# Side-chain replacements in a nanobody against a DUF6948 domain-containing protein

Target, a DUF6948 domain-containing protein: MNIDDLTLGQIKQLQSVFAPTINKTHPMLGRRCLIRTYSAGVHIGDVVSIDQDGMGVHLKNALRLWQWKDGGLSLSAVANNGIKGGRLNKTGEIYLTNVIEFIPTTEDAEKTYVKFIED

Starting nanobody, numbered sequentially like the target: QVQLQESGGGLVQAGGSLRLSCAASGSTERIYEMGWYRQAPGKQRELLASITNTGFAIYADSVKDRFTISRDNAKNTVYLQINSLKPEDTAVYYCNSRSVSEELGELTYWGQGTQVTVSS

In silico complex, binder last:
């Protein structure tokens, strides 16, 4: 086959096979999220980088969430609606592995966390 | 790619207040955090407060009882309310922003600064 005879469609198909992940932006990059990990608990932080496999995540301005009350029992409810009780610690900058999910937090939820941050 | 414009500085008597503003323009959709710093003559620049795009705020211990950071997402503007001012608060106040990009990583941009002078 002569490469000079390829159509634009054939060129695009070859590009997808040989460079399938070029210029893909992770939807949660640059967002503040609640992060569930497999074995490192639950964190809330600004997502400043995400590893290529999506499982390693660098957070800044991070909080570790140890327990919560009245968030509707789910992490989605904690992220969207907040908490009425709980325990958080400032972790600051942290790199997490084995990340399972990202859930963007809301402004209303974030206001609820501050009262339960322990020094 | 982000331009920051501070305003609201000036001369104020001790015990007074000012509200500083920082308007961001350019590639603002990638900003995850904006902050306020100050630098007095002969001293290092110090963080005063920062705020994320969902409203999580962090304060330096030295100012957390007197300063309040807030933001208006519709205007891409952050504010610093500075109360109970003391002569020691005299400094140039700077705004910054932090952005992320897959190609360039984290990027920090600074404004030109606004002077705050507190008379005794």
């Amino acid at each position: 086959m002569n490469i000079d005879d390829l159509t634009l469609g054939q060129i695009k198909q070859l590009q997808s096979v040989f460079a399938p992940t070029i210029n893909k932006t992770h939807p949660m990059l640059g967002r503040r999220c609640l992060i569930r990990t497999y074995s490192a608990g639950v964190h809330i932080g600004d997502v400043v980088s995400i590893d290529q496999d999506g499982m390693g995540v660098h957070l800044k301005n991070a909080l570790r969430l140890w327990q919560w009350k009245d968030g509707g029992l789910s992490l989605s409810a904690v992220a969207n609606n907040g908490i009425k009780g709980g325990r958080l610690n400032k972790t600051g900058e942290i790199y997490l592995t084995n990340v399972i999910e990202f859930i963007p937090t809301t402004e209303d939820a974030e206001k609820t966390y501050v009262k339960f941050i322990e020094d | 790619q982000v331009q920051l414009q501070e305003s609201g500085g000036g001369l104020v008597q001790a015990g007074g207040s000012l509200r500083l503003s920082c308007a961001a323009s350019g590639s603002t959709e990638r900003i995850y955090e904006m902050g306020w710093y100050r630098q007095a003559p002969g001293k290092q620049r110090e963080l005063l407060a920062s705020i994320t795009n969902t409203g999580f705020a962090i304060y330096a211990d030295s100012v957390k009882d007197r300063f309040t950071i807030s933001r208006d997402n519709a205007k891409n503007t952050v504010y610093l309310q500075i109360n109970s001012l003391k002569p020691e608060d005299t400094a140039v106040y700077y705004c910054n922003s932090r952005s992320v990009s897959e190609e360039l990583g984290e990027l920090t941009y600074w404004g030109q600064g606004t002077q705050v002078t507190v008379s005794s």

All structures and binding effects here are predictions from modelled interfaces, not measurements.

## Round 1: F56Y and E103L

The binder's F56, in CDR2, rests against target R32, N61 and L63, while E103, in CDR3, only grazes target N23. Predicted affinity following both replacements turns out higher, and both are kept.

Y56 retains the same partners and L103 finds no lasting one. The added hydroxyl may suit these partly polar surroundings, or shedding a charge may help; this round cannot separate the two.

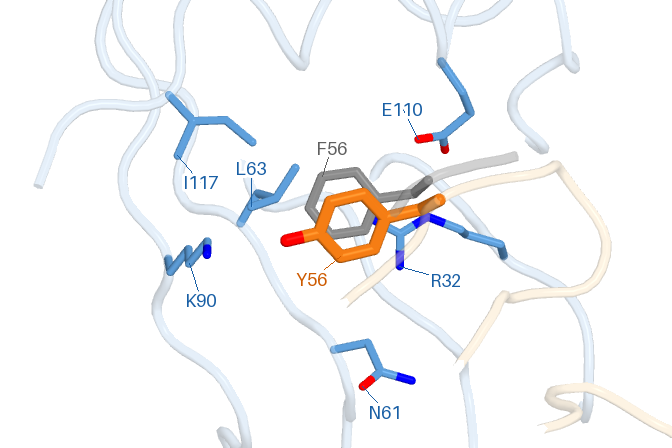
F56Y beside target R32, N61 and L63, with the old side chain gray, the new one orange and target residues blue. Dashes in these pictures mark polar contacts in a single prediction; the text follows the consensus of the predictions, so the two can differ.

## Round 2: Y32L

The binder's Y32, in CDR1, lies against target D46 and V48. With leucine there, predicted binding falls sharply.

The variant cannot be placed reliably on the target. Leucine is hydrophobic but probably cannot reproduce the ring's broad, flat contact.

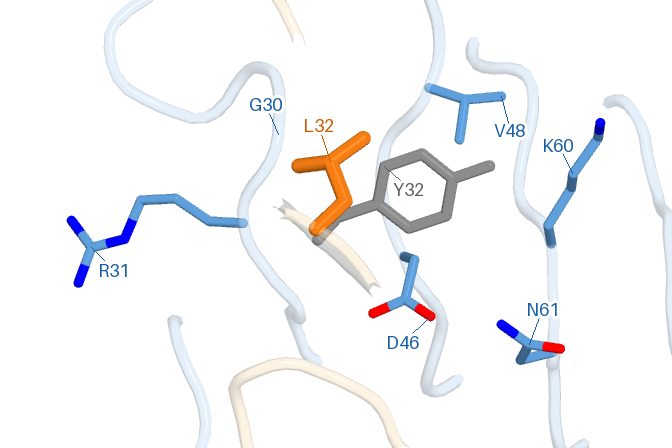
Y32L overlaid on the earlier pose, near target D46 and V48.

## Round 3: M34R

The binder's M34, in CDR1, has no persistent target contact. Versus the best design so far, M34R is predicted to be the stronger binder, and it is carried forward.

R34 has no steady partner either. Elsewhere, binder Y56 reaches target I117, and target E107 trades a hydrogen bond with binder N73 for a salt bridge with framework R71. The benefit is probably indirect, perhaps through how the loops sit.

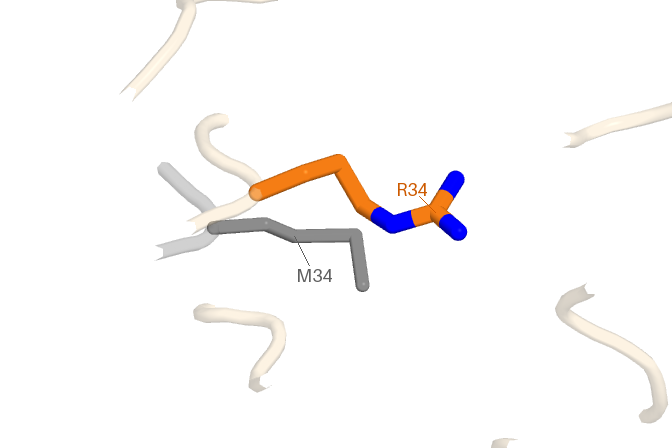
M34R, with no target residue close enough to draw.

## Round 4: R30S and T54I

The binder's R30, in CDR1, brushes target T25 and L29, and T54, in CDR2, hydrogen-bonds to target T105. Computed for this pair: much weaker binding.

S30 loses touch, while I54 meets target R32, T105 and E110 without the hydrogen bond. Binder Y56 leaves target I117, and binder R98 approaches the like-charged target K60. Isoleucine plausibly suits this polar patch poorly, though R30S may share the blame.

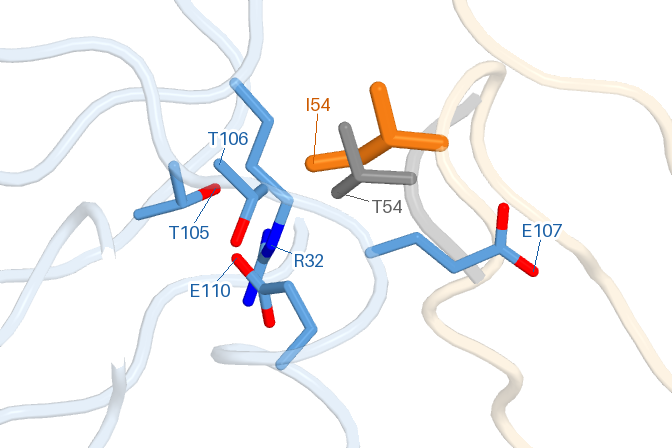
T54I near target R32, T105 and E110.

## Round 5: Y32L

This replacement returns, now alongside R34, with binder Y32 still against target D46 and V48. It leaves the design a far weaker binder in the model.

Again no dependable arrangement emerges, so R34 does not appear to make the tyrosine dispensable.

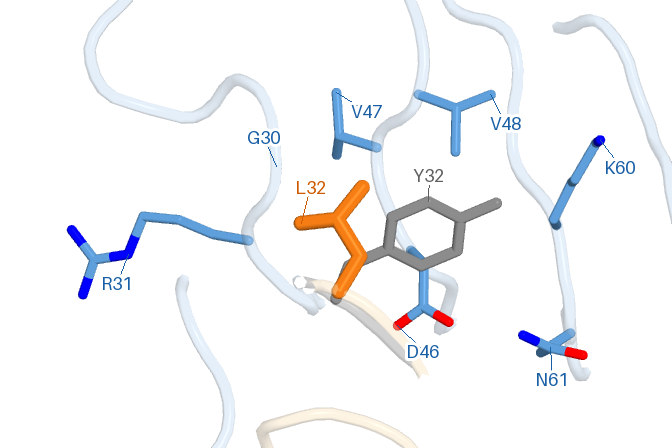
Y32L overlaid on the earlier pose, near target G30, D46 and V48.

## Round 6: Y32P

Proline now replaces the binder tyrosine that covers target D46 and V48. Predicted affinity turns out far lower.

The complex is too uncertain to read contacts from. Proline removes the aromatic surface and may also distort CDR1 by restricting its backbone.

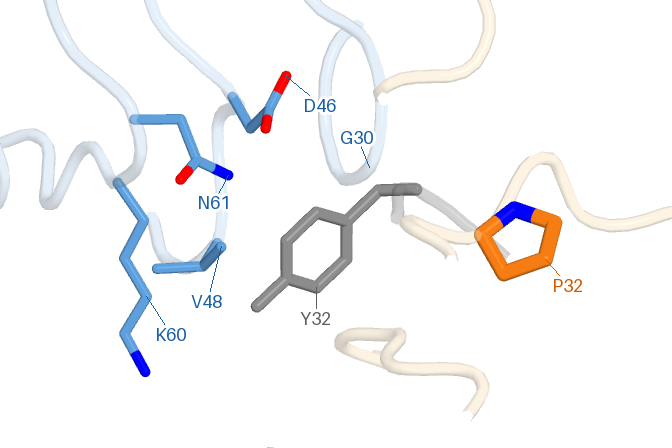
Y32P overlaid on the earlier pose, near target D46 and V48.

## Round 7: Y56Q

The binder's Y56 now touches target R32, N61, L63, V114 and I117. With glutamine, modelled binding drops steeply.

No trustworthy binding geometry results. Glutamine offers polarity but probably too little hydrophobic surface for the target's leucine, valine and isoleucine.

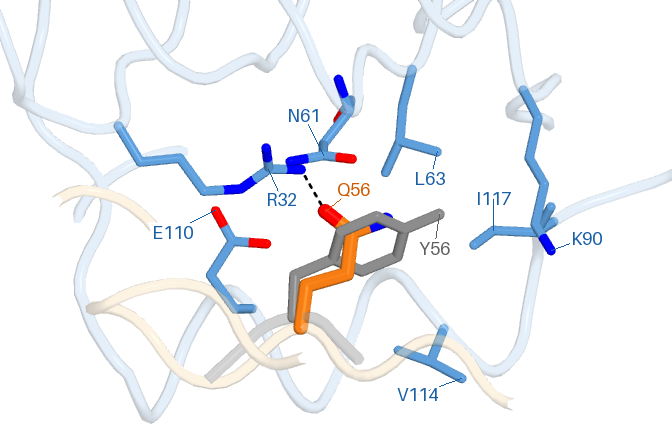
Y56Q near target R32, N61, L63, V114 and I117.

## Round 8: Y56K

Lysine takes the same binder position, where the ring spans target R32, N61 and their hydrophobic neighbours. Versus the best design so far, this variant is expected to bind far more weakly.

Its placement is unresolved. The ring is gone again, and a positive charge near target R32 could add repulsion.

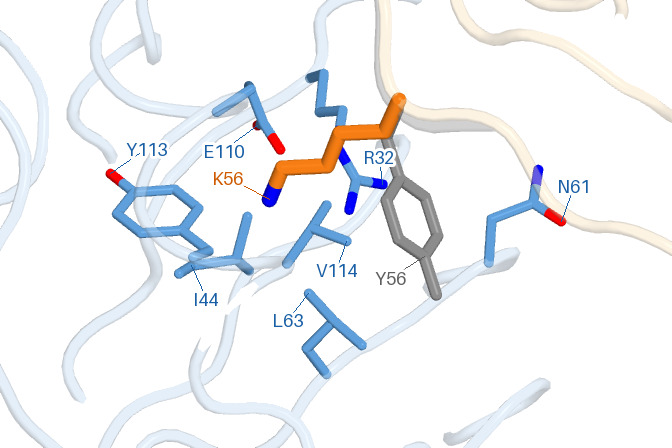
Y56K overlaid on the earlier pose, near target R32, L63 and V114.

## Round 9: N53L and L103F

The binder's N53, in CDR2, hydrogen-bonds to the backbone of target G30; L103 has no regular partner. Computed for the two together: much weaker binding.

Neither new side chain holds a contact, binder Y56 loses target I117, and binder R98 nears target K60. Leucine's side chain cannot hydrogen-bond, a likely cause, although L103F is not tested alone.

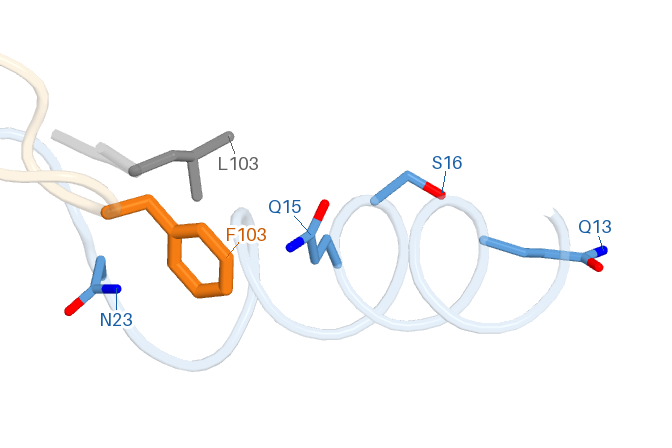
L103F near target Q15 and N23.

## Round 10: Y56R and I58Q

In the binder's CDR2, Y56 covers the patch around target R32 and L63, and I58 leans on target N61. These replacements leave a far weaker predicted binder.

The model settles on no clear complex. Losing the ring could suffice, as with glutamine and lysine, so the effect of I58Q remains unknown.

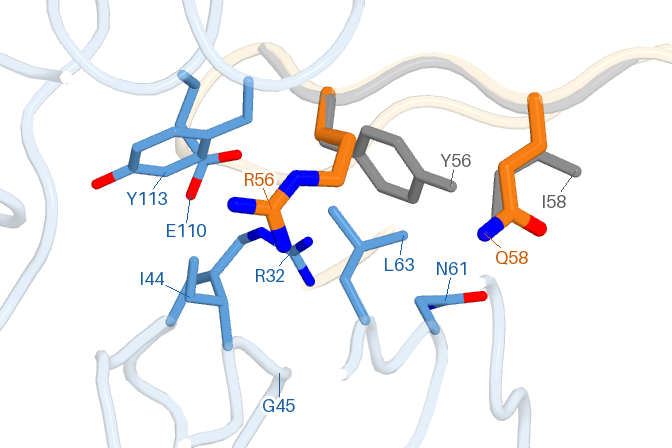
Y56R and I58Q overlaid on the earlier pose, near target R32, N61 and L63.

## Round 11: Y56F and E102D

The binder's Y56 contacts target R32, N61, L63, V114 and I117, and E102, in CDR3, lies along target T25 and L29. Predicted affinity following both replacements turns out lower.

F56 keeps its partners except V114. The shorter D102 hydrogen-bonds to the side chain and backbone of T25 but gives up L29, and binder R98 again approaches target K60. New hydrogen bonds need not offset lost packing, and either replacement could be responsible.

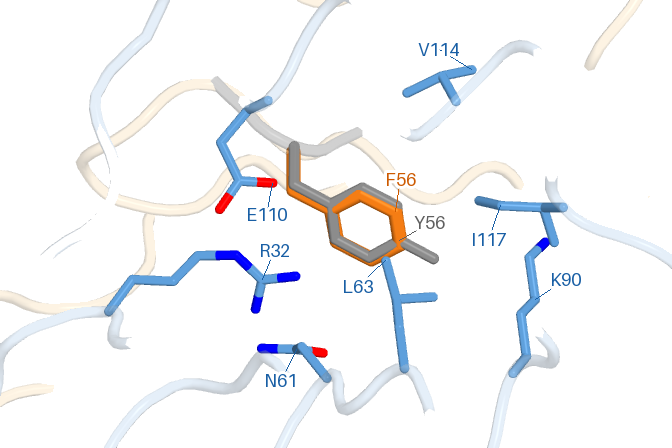
Y56F near target R32, L63, V114 and I117.

## Round 12: Y32R

Arginine replaces the binder's Y32, over target D46 and V48. Modelled binding goes down heavily.

Although arginine could in principle pair with D46, no convincing complex forms. Complementary charge seems a poor substitute for the ring's shape.

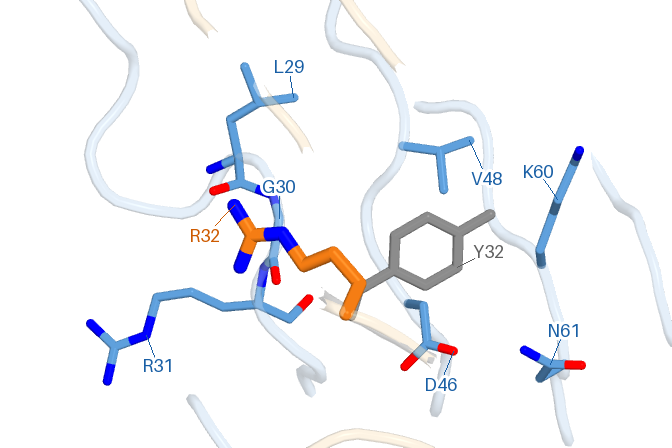
Y32R overlaid on the earlier pose, near target D46, V48 and K60.

## Round 13: Y32F and L103Y

The binder's Y32 sits on target D46 and V48, while L103 lacks a stable contact. Versus the best design so far, this variant is predicted to be the weaker binder.

F32 preserves the tyrosine's contacts, supporting the importance of a ring. Y103 reaches target Q15, but the binder shifts and its E102 loses target T25. Either the missing hydroxyl at 32 or the added bulk at 103 could explain the decline.

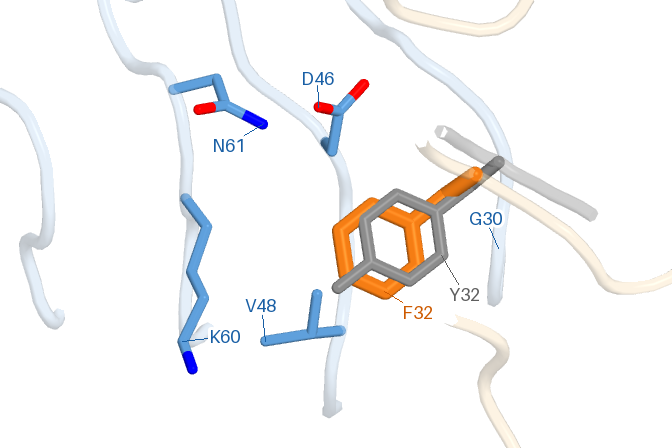
Y32F near target D46 and V48.

## Round 14: T52Q

The binder's T52, in CDR2, nestles among target R32, D46 and N61. Computed for glutamine here: far weaker binding.

The binder has no well-defined position on the target. The longer side chain probably overfills a tight space.

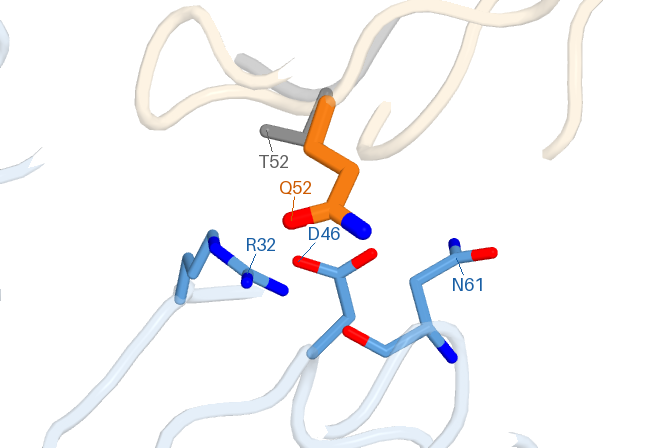
T52Q overlaid on the earlier pose, near target R32, D46 and N61.

## Round 15: Y32V

Valine replaces the binder ring that meets target D46 and V48. This leaves a much weaker binder by prediction.

The docking is unreliable. As with leucine, hydrophobicity without a ring appears insufficient.

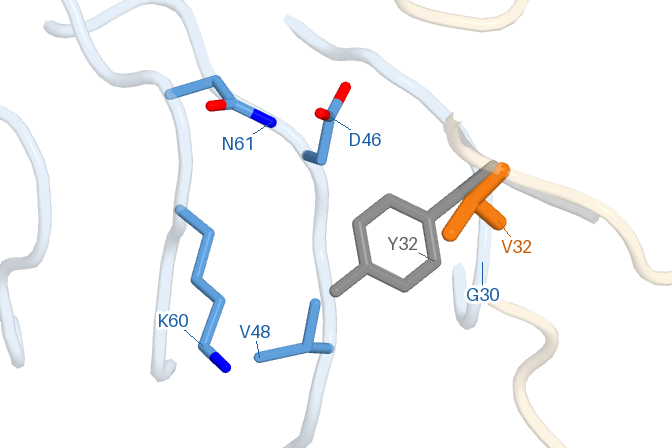
Y32V overlaid on the earlier pose, near target G30, D46 and V48.

## Round 16: T52G and I58F

The binder's T52 touches target R32, D46 and N61, and I58 also touches N61. Predicted affinity following these replacements turns out far lower.

No credible complex is available to inspect. Glycine may leave a gap and loosen CDR2, or phenylalanine may crowd N61.

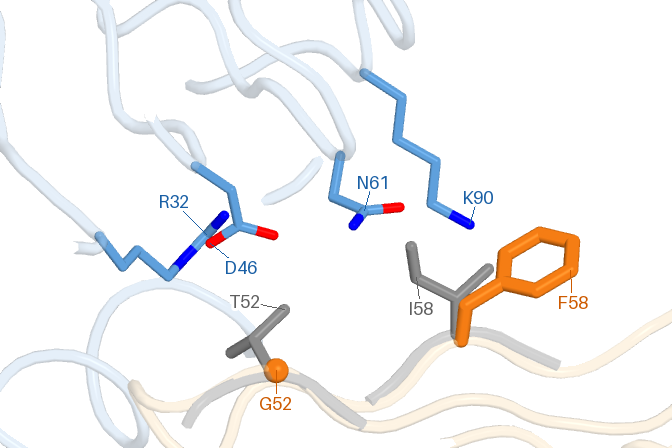
T52G and I58F overlaid on the earlier pose, near target R32, D46 and N61.

## Round 17: T52S

Serine removes just a methyl group from binder T52, which adjoins target R32, D46 and N61. Modelled binding goes up, and S52 is kept.

S52 hydrogen-bonds to D46 in place of threonine's packing, perhaps because the smaller side chain can orient its hydroxyl better. The gain comes even though binder E33 now lies near the like-charged D46 and binder Y56 loses target I117.

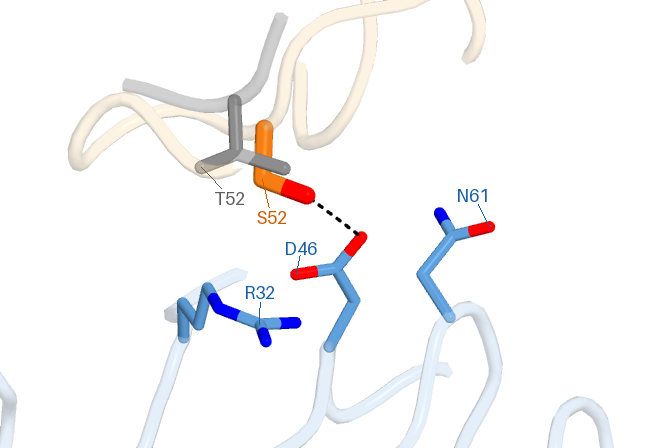
T52S near target R32, D46 and N61.

## Round 18: Y32A

The binder's Y32 now covers target G30 as well as D46 and V48. Versus the best design so far, the alanine variant is expected to be far weaker.

Its position on the target is uncertain. A methyl group presumably leaves most of this patch uncovered.

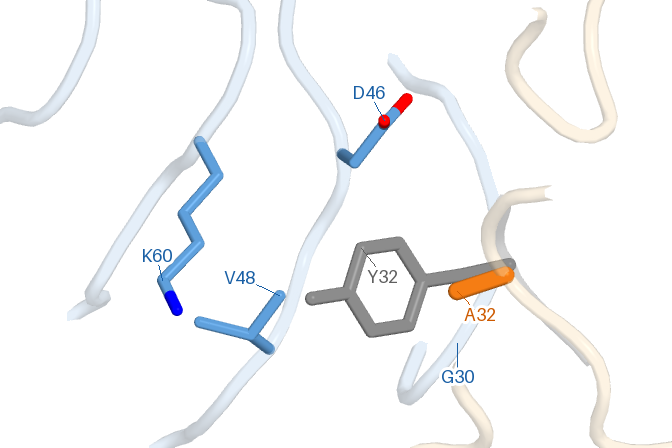
Y32A overlaid on the earlier pose, near target G30, D46 and V48.

## Round 19: L103S

In the current design, binder L103 reaches target Q15 and I22. Computed for serine here: weaker binding.

S103 holds neither contact. Binder R30 gains a hydrogen bond to target T25, while binder T54 loses one to target E110. Leucine's nonpolar reach toward I22 probably contributes in this setting.

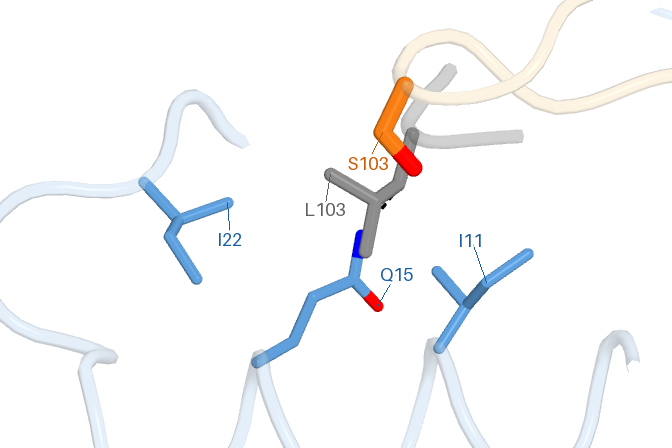
L103S near target Q15 and I22.

## The resulting design

The best design overall comes from round 17 and carries M34R, T52S, F56Y and E103L. It is predicted to bind far better than the starting nanobody, with moderate confidence in the modelled interface.

Final sequence: QVQLQESGGGLVQAGGSLRLSCAASGSTERIYERGWYRQAPGKQRELLASISNTGYAIYADSVKDRFTISRDNAKNTVYLQINSLKPEDTAVYYCNSRSVSELLGELTYWGQGTQVTVSS

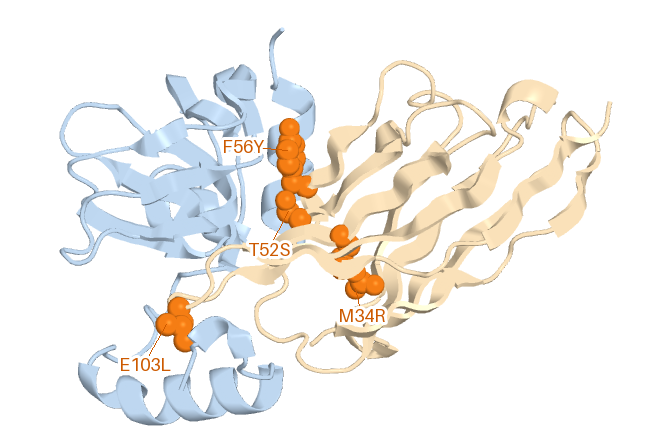
The final complex, with the target pale blue, the binder pale orange and side chains that differ from the start as orange spheres.

## What this target wants from a binder

The predictions favor aromatic rings at binder positions 32, over target G30, D46 and V48, and 56, against target R32, N61, L63 and V114. Tyrosine does best at both. Phenylalanine keeps most contacts but is compared only alongside other replacements, and every nonaromatic residue tried fares far worse.

In CDR2, they favor a small hydroxyl side chain at 52, with serine bonding to target D46. With less certainty, they support keeping N53 for the backbone of target G30, T54 for target T105 and E110, and I58 beside target N61.

In CDR3, leucine is preferred to serine at 103, and E102 is retained along target T25 and L29. Arginine at binder position 34 seems to help indirectly. The final model also includes salt bridges from binder R71 to target E107 and binder E106 to target K60, though neither binder residue is varied.

The predictions argue against removing either ring, lengthening the side chain at 52 and, more tentatively, exchanging CDR2's hydrogen-bonding residues for hydrophobic ones.